# Designing a minibinder for an amidohydrolase-related protein

The target is an amidohydrolase-related domain-containing protein from Alphaproteobacteria.

Target sequence: MAVHSKGDGLYDGPIVDAHHHWWDTALGRHPWLKGQSGPVLGQSCLPHDYLRAATGYDLRASVHVEAGWDPDDPQGEIAWLDSLPRPEGIAARYVAYADLASPDVEATLAALARNKRVTGVRAIVSWHPDPSMSRVTERHLMMNTDWRAGLSCLEPLGFSLDLLMSPWQVDDACDLFASFPGIRFAINHCSSPFERSTEGMAAWAEGLKRLASAPNAFLKISDLVAYDPDWTEESLTTVARACLAAFGARRCMLGSDHPVATLHATFHQTYEHFRRVFSDLSQEEQLALFASNATEFYRVPSHPCEE

Starting binder: VKLESKDNKLYWVRIVDEEEFQELIDSGKLVKDEDGEWYLLEPKLGDQLQQVEIEVDDDGDVHIYVPVYIM

The predicted pose of the binder on its target:
Amino acid sequence: MAVHSKGDGLYDGPIVDAHHHWWDTALGRHPWLKGQSGPVLGQSCLPHDYLRAATGYDLRASVHVEAGWDPDDPQGEIAWLDSLPRPEGIAARYVAYADLASPDVEATLAALARNKRVTGVRAIVSWHPDPSMSRVTERHLMMNTDWRAGLSCLEPLGFSLDLLMSPWQVDDACDLFASFPGIRFAINHCSSPFERSTEGMAAWAEGLKRLASAPNAFLKISDLVAYDPDWTEESLTTVARACLAAFGARRCMLGSDHPVATLHATFHQTYEHFRRVFSDLSQEEQLALFASNATEFYRVPSHPCEE
Amino acid sequence: VKLESKDNKLYWVRIVDEEEFQELIDSGKLVKDEDGEWYLLEPKLGDQLQQVEIEVDDDGDVHIYVPVYIM
Repeated sequence: MAVHSKGDGLYDGPIVDAHHHWWDTALGRHPWLKGQSGPVLGQSCLPHDYLRAATGYDLRASVHVEAGWDPDDPQGEIAWLDSLPRPEGIAARYVAYADLASPDVEATLAALARNKRVTGVRAIVSWHPDPSMSRVTERHLMMNTDWRAGLSCLEPLGFSLDLLMSPWQVDDACDLFASFPGIRFAINHCSSPFERSTEGMAAWAEGLKRLASAPNAFLKISDLVAYDPDWTEESLTTVARACLAAFGARRCMLGSDHPVATLHATFHQTYEHFRRVFSDLSQEEQLALFASNATEFYRVPSHPCEE
Repeated sequence: VKLESKDNKLYWVRIVDEEEFQELIDSGKLVKDEDGEWYLLEPKLGDQLQQVEIEVDDDGDVHIYVPVYIM
């Protein structure tokens, strides 16, 4: 299968999108979307919509991440995703939802593990000093005994953890990574650079270096625009280069966060910036960022028509 | 531009005065649809309209709330 080169000398190889979502607003199964309107959150994003947004790229595979489906029914999301017709490789693996602190967590994870596409789960632990901006009430949720007991159930299943955390939680995350060296962690969205002041960005960058000291921690370079409402080429480049400098080319993965990121940038704008900002890297390093790191981390199956 | 919360939702907030607000409306950069929803034309998105919320404070300044969702 051939993919047309864009002819600009920038990366034009295979892409594995490490982070996207689908939803159907007609189902009523995503509570956080209820009452939303507008061209992004008020409309469905189904496989056809996703592929249209990625037109012009060699999108070989993608990883679907839990999209705020009914939290009492994570199996329902997985079953729904399996029902959606799409090309081989698209949403090849799922990062599912599980409440790690639940007394039912072991049964929930065992049921999820029966699906061959499920490769891990996500925990949203992002805490903010302003409670109305926080995704959780517990700043130290990663230190919670029940939560950590639930996390320990991932390792026998071979599951990874996607971790949506905030800069105020770096100490806790470092402890977590050291305590569970047999679990692979994917830190979402550049580790949440919320605080855009000079001081906030410096603290965030120092936090990245600390997180990167753990060999089982990986970073998704994704959704940069959500934290940067006046984004420019330079401001996005500052974030992307800090992520690369801290984690290295072998421990970063690129993701679109489609469709949510399109509140602020198109799929095309996101990937064109990635192609430019990483263009000084070797071809092997670019292949790692755009494709092979996510393939290895999420265990994306090989396709017989490629290579 | 500052990150704020309003009604348990997260926003980037831009504050403009009444003259600037009217200029945005007059130029077509800020529009209200038939259902009463506000949209800001975002040049970076190639004329794509960003859904926003509008409030006028006691001093007459206009707060433009651009939703933030982190998924």

All structures and binding changes described here are computed predictions, not experimental observations.

## Around the target's Pro229 and Trp231

Q: What does Trp12Tyr, in the binder's second strand, do to the starting design?

A: Predicted binding is essentially unchanged, so the starting design remains the parent, the best design so far. Trp12 hydrogen-bonds to the backbone of target Ala226 and rests against Tyr227 and Pro229. The smaller tyrosine keeps Pro229 but trades the other contacts for packing and a hydrogen bond with Asp230, apparently an even exchange.

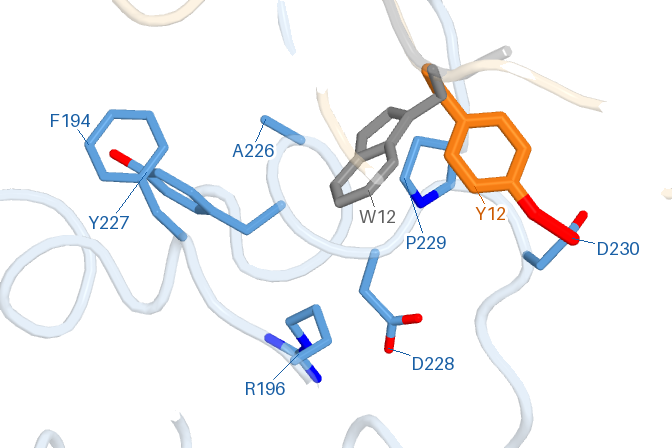
Trp12Tyr near target Ala226, Tyr227, Pro229 and Asp230, with the old side chain gray, the new one orange and target residues blue. These views use one predicted model apiece and draw its polar contacts as dashes; a bond that most other predictions lack is treated as absent in the text.

Q: How does the binder fare with Trp12Leu/Glu23Ala/Lys44Gly?

A: The predicted effect is strongly negative, and the parent stays. The binder can no longer be placed reliably, so its new contacts are unknown. In the parent, helical Glu23 has no stable contact, while Lys44, in a loop, lies against target Trp231 and hydrogen-bonds to its backbone. Trimming positions 12 and 44 together may loosen this region, but no single edit can be blamed.

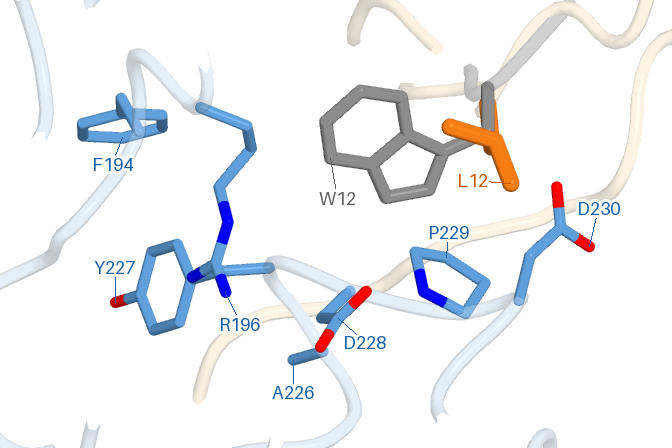
Trp12Leu, shown with target Ala226, Tyr227 and Pro229.

## The binder's tail and nearby strands

Q: What follows from Leu49Phe/Tyr69Trp/Met71Glu?

A: This design is predicted to bind more weakly and is set aside. Its placement is again uncertain. The parent's Leu49 only grazes target Pro39, but Tyr69 packs against target Trp32, Gln36, Leu41 and Leu263, and Met71 nestles among His21, Trp32, Ala67 and Val260. A charged glutamate may suit those largely nonpolar surroundings poorly, and tryptophan may crowd position 69, though neither is tested alone.

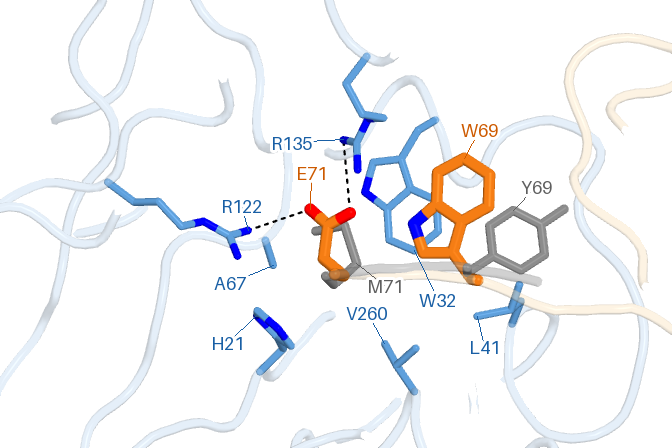
Met71Glu and Tyr69Trp among target His21, Trp32, Leu41 and Val260.

Q: What about Tyr39Ile/Gln51Gly/Pro67Asn, in three different strands?

A: The calculation disfavors the combination, so the parent stands. Glycine gives up Gln51's hydrogen bonds to target Ser37 and the Gly38 backbone, while binder positions 39 and 67 make at most glancing contact. Binder Tyr69 also loses its hold on target Gln36 and Leu41. These losses may outweigh a new hydrogen bond from binder Lys9 to the backbone of target Gly35.

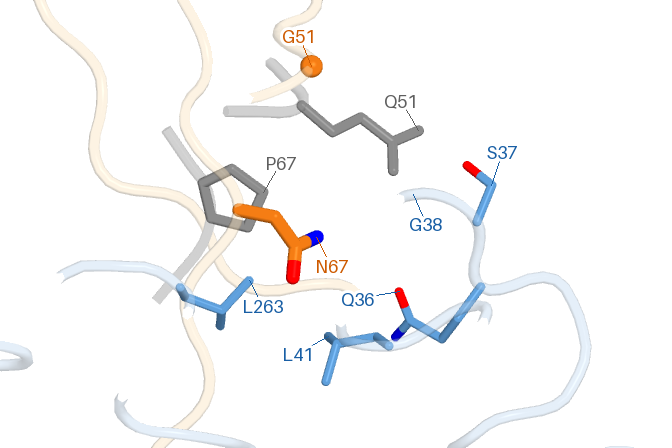
Pro67Asn and Gln51Gly beside target Gln36, Ser37, Gly38 and Leu41.

Q: What does Met71Phe do at the binder's C-terminus?

A: The predicted effect is neutral, and the edit is not kept. Phenylalanine preserves methionine's packing partners, adds target Gly68, and retains the backbone hydrogen bonds to target His19, His21 and Arg122. The pocket seems to accept either a flexible or an aromatic nonpolar side chain.

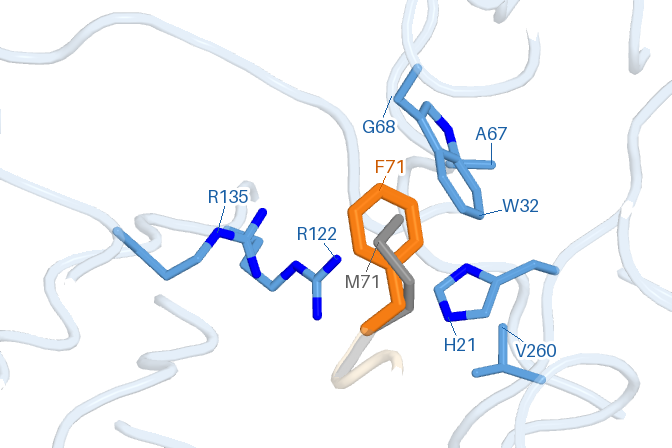
Met71Phe with target His21, Trp32, Ala67, Gly68 and Arg122.

## Near the target's Gln269, Asp230 and Gly38

Q: What happens with Lys44Gly alone?

A: The design is predicted to bind about as well as the parent, which stays. Glycine loses the contacts with target Trp231 and the backbone hydrogen bond to Gln269, and merely brushes Thr262, His264 and their neighbors. Lysine's contacts thus seem dispensable, and this edit alone does not explain the result for Trp12Leu/Glu23Ala/Lys44Gly.

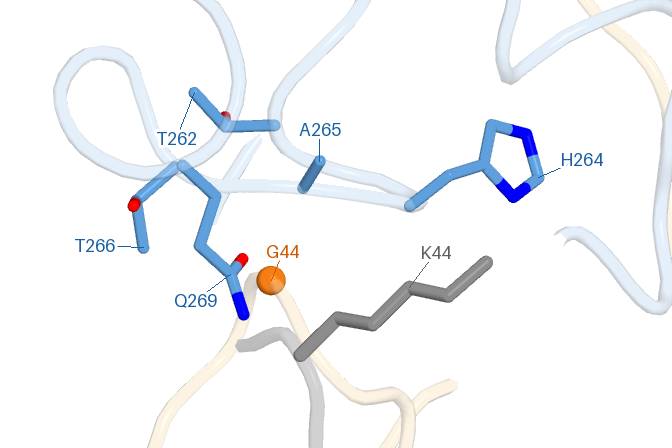
Lys44Gly near target Thr262, His264 and Gln269, with the old binder overlaid on the new pose.

Q: How does Trp12Ala compare with the parent?

A: Predicted binding holds steady, and the edit is dropped. Alanine still touches target Pro229 but loses Tyr227 and the hydrogen bond to Ala226. Binder Leu3 now reaches Tyr227, which may compensate. A large ring at position 12 does not appear essential.

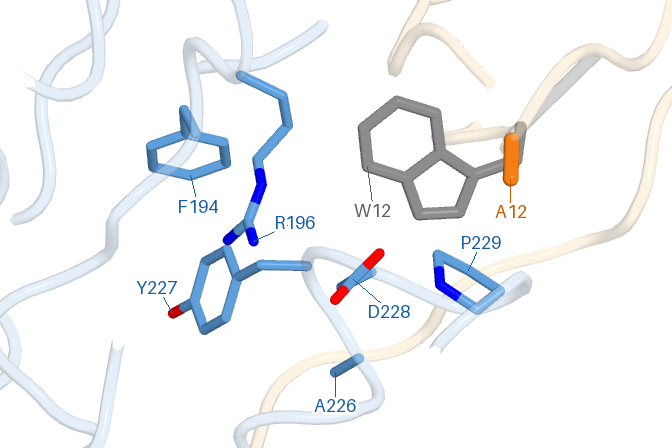
Trp12Ala facing target Ala226, Tyr227 and Pro229.

Q: Does Tyr39Thr, in the fourth strand, make a difference?

A: The calculation shows no clear preference, so the parent is retained. Tyrosine only skims target Gly38, and the shorter threonine has no lasting contact. There seems to be little interaction here to lose.

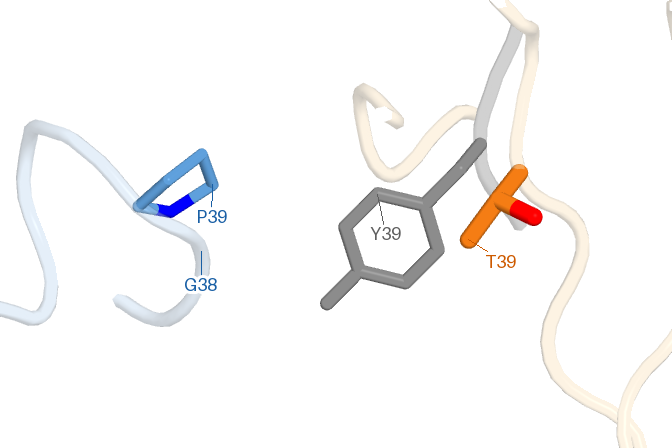
Tyr39Thr near target Gly38 and Pro39.

Q: What comes of Val1Ala/Glu4Ser/Val66Ala?

A: Together they leave predicted binding where it was, and none is kept. Ala1 packs against target Pro229 as valine does and adds a backbone hydrogen bond to Asp230. Ser4 just grazes target Met133, and position 66 has no stable contact in either form. Binder Ser5 gains a hydrogen bond to target Asp130, but these new bonds bring no evident net benefit.

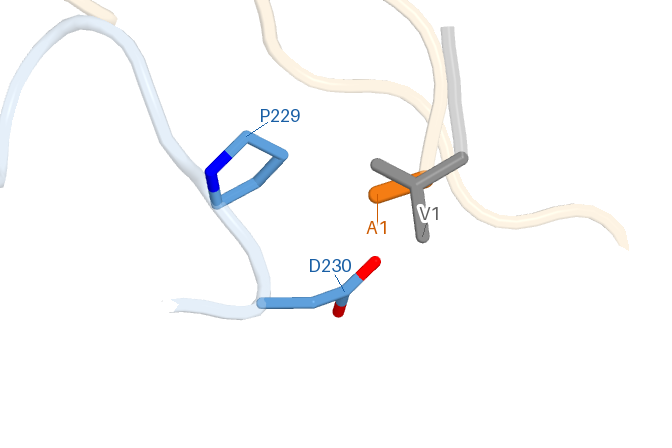
Val1Ala beside target Pro229 and Asp230.

Q: What is the effect of Trp12Phe?

A: This design is level with the parent in predicted binding and does not replace it. Phenylalanine lies against target Tyr227, Asp228 and Pro229, but lacks the ring NH that bonds to the Ala226 backbone. As with tyrosine and alanine, that bond appears optional, while the Pro229 contact persists.

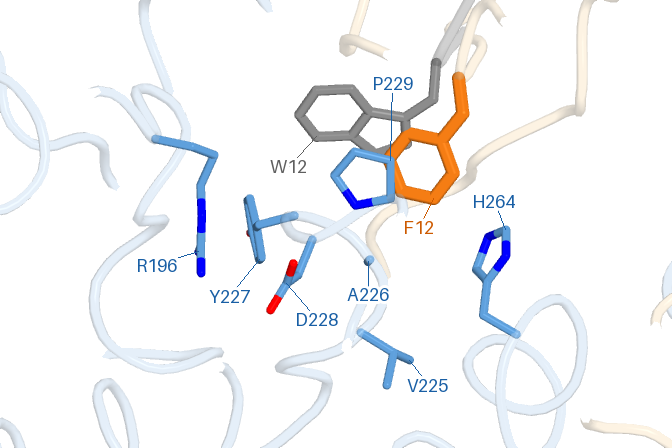
Trp12Phe with target Ala226, Tyr227, Asp228 and Pro229.

Q: What does Leu49Tyr do in the fifth strand?

A: It makes no appreciable predicted difference, and the parent continues. Both side chains only skim target Pro39, so the ring and hydroxyl find no real partner. Binder Gln50 loses its hydrogen bond to the backbone of target Leu263, with no apparent net cost.

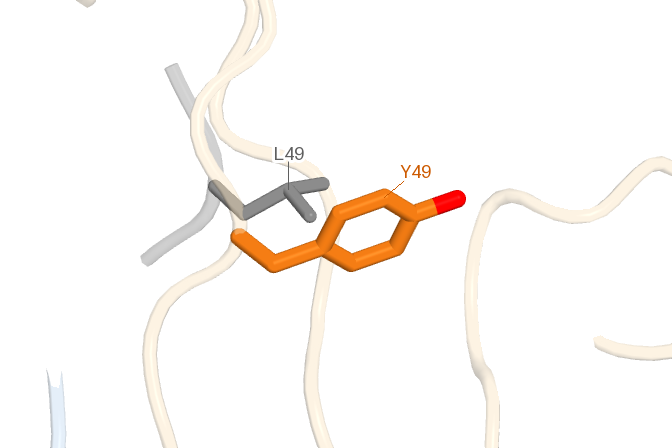
Leu49Tyr, with no target residue near enough to be drawn.

## Beside the target's Met133 and Ser37

Q: How does Leu10Pro, in the second strand, fare?

A: It is predicted to boost binding, and this design becomes the parent. Proline packs against target Met133, as leucine does. Elsewhere, binder Ile70 gains contact with target Ala226, and binder Ser5 loses its packing on target Ser132 but hydrogen-bonds to Asp130. That bond has appeared before without a benefit, so the contacts explain little. Proline's rigid ring may help set the shape of the neighboring turn.

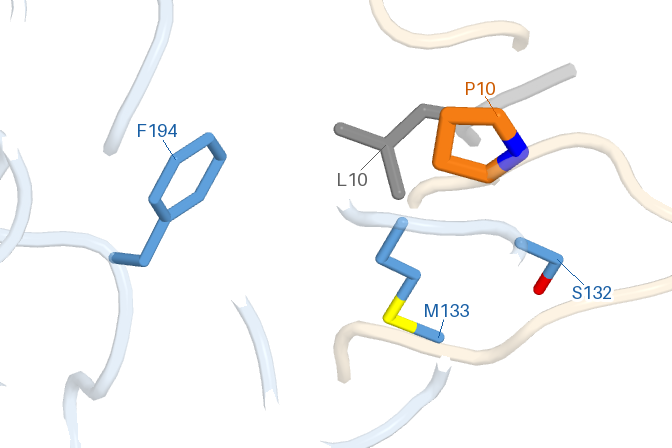
Leu10Pro near target Ser132, Met133 and Phe194.

Q: What happens when Lys9Glu reverses the charge next door?

A: The predicted effect is negligible, so the Pro10 parent stays. Lysine and glutamate both sit at the fringe of target Ser132. Neither forms a salt bridge with the target, which probably explains why the charge matters so little.

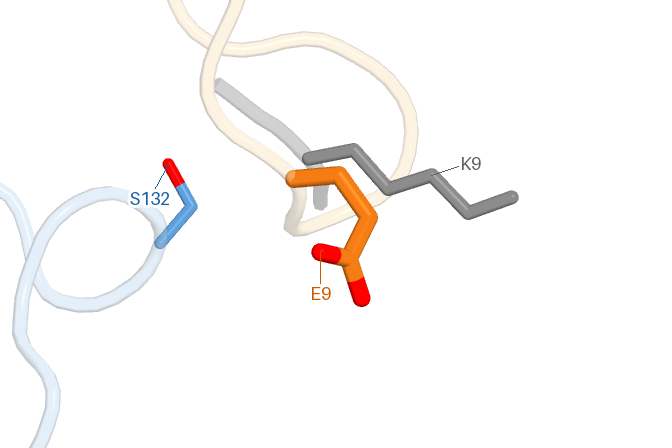
Lys9Glu beside target Ser132.

Q: What does Tyr39Trp do?

A: The design is predicted to bind more tightly and takes over as the parent. Tyr39 has no stable target contact in the Pro10 design, whereas tryptophan lies against target Ser37 and Gly38. Glycine leaves the backbone exposed, and the broad indole ring can plausibly cover a surface that tyrosine and threonine hardly reach. The gain comes despite binder Gln50 losing its hydrogen bond to target Leu263.

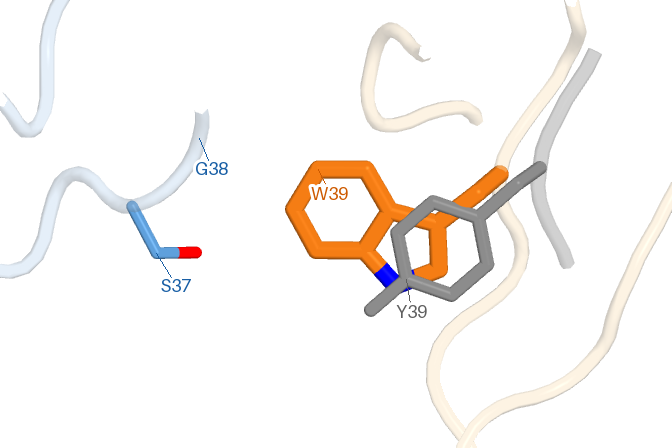
Tyr39Trp with target Ser37 and Gly38.

Q: What results from Leu3Phe/Asn8Gln/Val68Leu?

A: These edits are predicted to diminish binding sharply and are discarded. Leu3, in the first strand, packs against target Met133 and Phe194, but phenylalanine keeps only Met133. Gln8 and Leu68 make only faint contacts, like the residues they replace. Binder Trp12 also loses target Phe194, Ile70 loses Ala226, and Ser5 loses its bond to Asp130. Extra bulk near Phe194 may disturb the fit, although the responsible edit is not isolated.

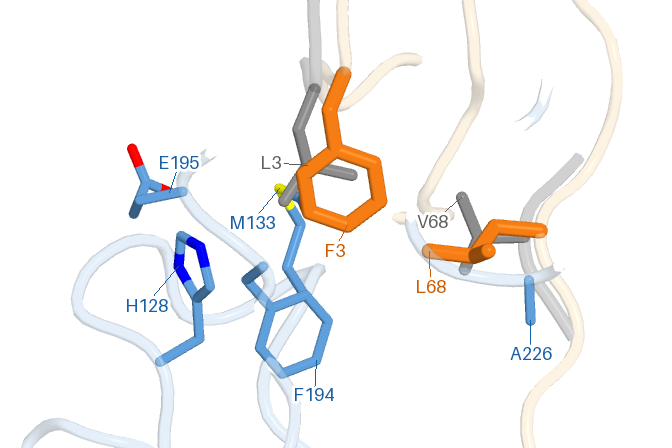
Leu3Phe and Val68Leu around target Met133, Phe194 and Ala226.

## The loop facing the target's His264

Q: How does Lys9Arg/Lys44His/Leu45Ile compare with the parent?

A: The calculation favors it, making it the new parent. Arg9 remains at the fringe of target Ser132. His44 keeps lysine's contacts with target Trp231 and Gln269, adding a further hydrogen bond to Trp231 and packing against Asp230. Ile45 retains target His264 and Ala265 and also reaches Thr266, while binder Glu42 now rests against His264. A closer fit of this loop is the likely explanation, though the credit belongs to the set.

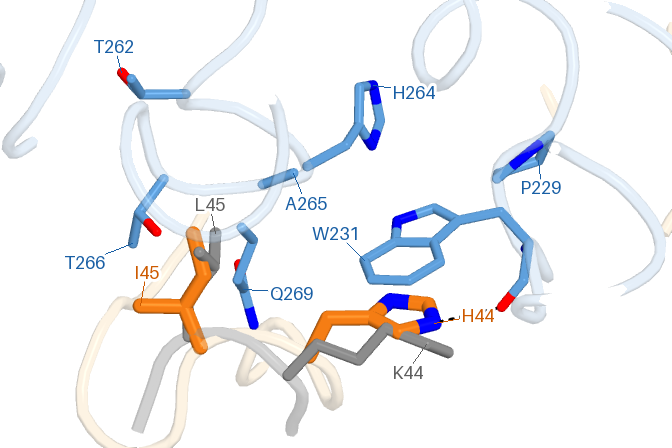
Lys44His and Leu45Ile alongside target Trp231, His264, Ala265, Thr266 and Gln269.

Q: What does Glu42Leu do in the same loop?

A: The predicted effect is negative, so the parent is kept. Glutamate packs against target His264, while leucine only brushes it and Leu263. Binder Ile45 and Gln50 gain contacts with target Thr262 and Leu263, respectively, but binder Ile70 loses Phe194. An acidic side chain may suit the polar histidine ring better than a purely nonpolar one.

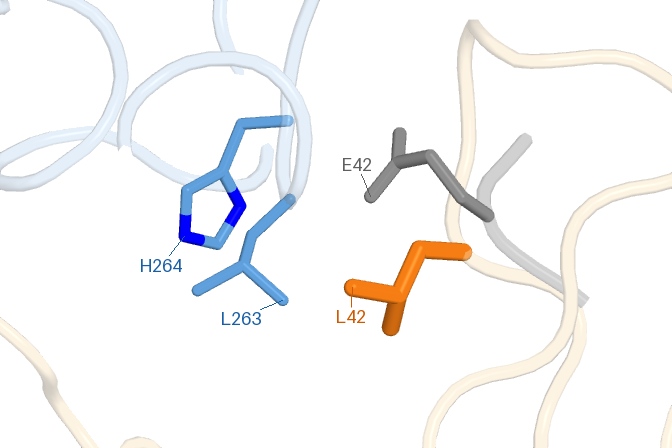
Glu42Leu next to target Leu263 and His264.

## What this target wants from a binder

The best design carries Lys9Arg/Leu10Pro/Tyr39Trp/Lys44His/Leu45Ile. It is predicted to bind much more tightly than the starting design, with a confidently modelled interface.

Final binder: VKLESKDNRPYWVRIVDEEEFQELIDSGKLVKDEDGEWWLLEPHIGDQLQQVEIEVDDDGDVHIYVPVYIM

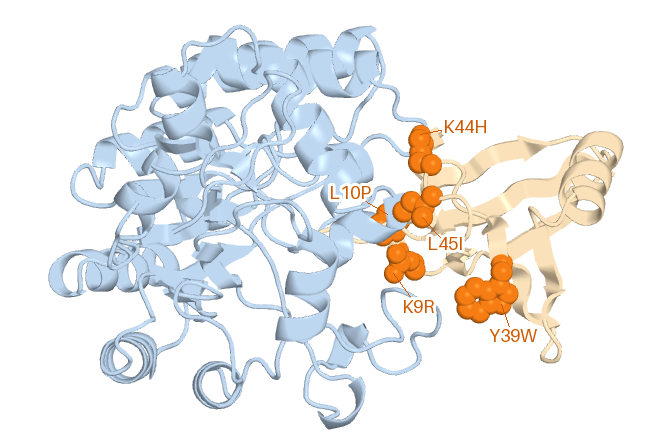
The final complex, with the target pale blue, the binder pale orange and side chains that differ from the start as orange spheres.

The predictions favor keeping the binder's tail as an anchor. Tyr69 packs against target Trp32 and Leu41, and Ile70 against Leu164, Phe194 and Tyr227. Position 71 takes methionine or phenylalanine, with its backbone bonded to target His19, His21 and Arg122.

Around this anchor, the calculations favor binder Pro10 against target Met133, Trp39 over target Ser37 and Gly38, and Glu42 beside target His264. His44 and Ile45, favored as a set with Arg9, provide a polar ring at target Trp231 and a branched nonpolar side chain along His264 to Thr266. Binder Arg14, never edited, keeps a salt bridge to target Asp230. Positions 9 and 49 tolerate the single edits tried, and position 12 accepts aromatic residues or alanine.

The predictions argue against leucine at binder position 42. On the weaker evidence of combined edits, they also discourage added bulk at positions 3 and 68, tryptophan at 69 with a charge at 71, removal of the Gln51 side chain, and trimming positions 12 and 44 together.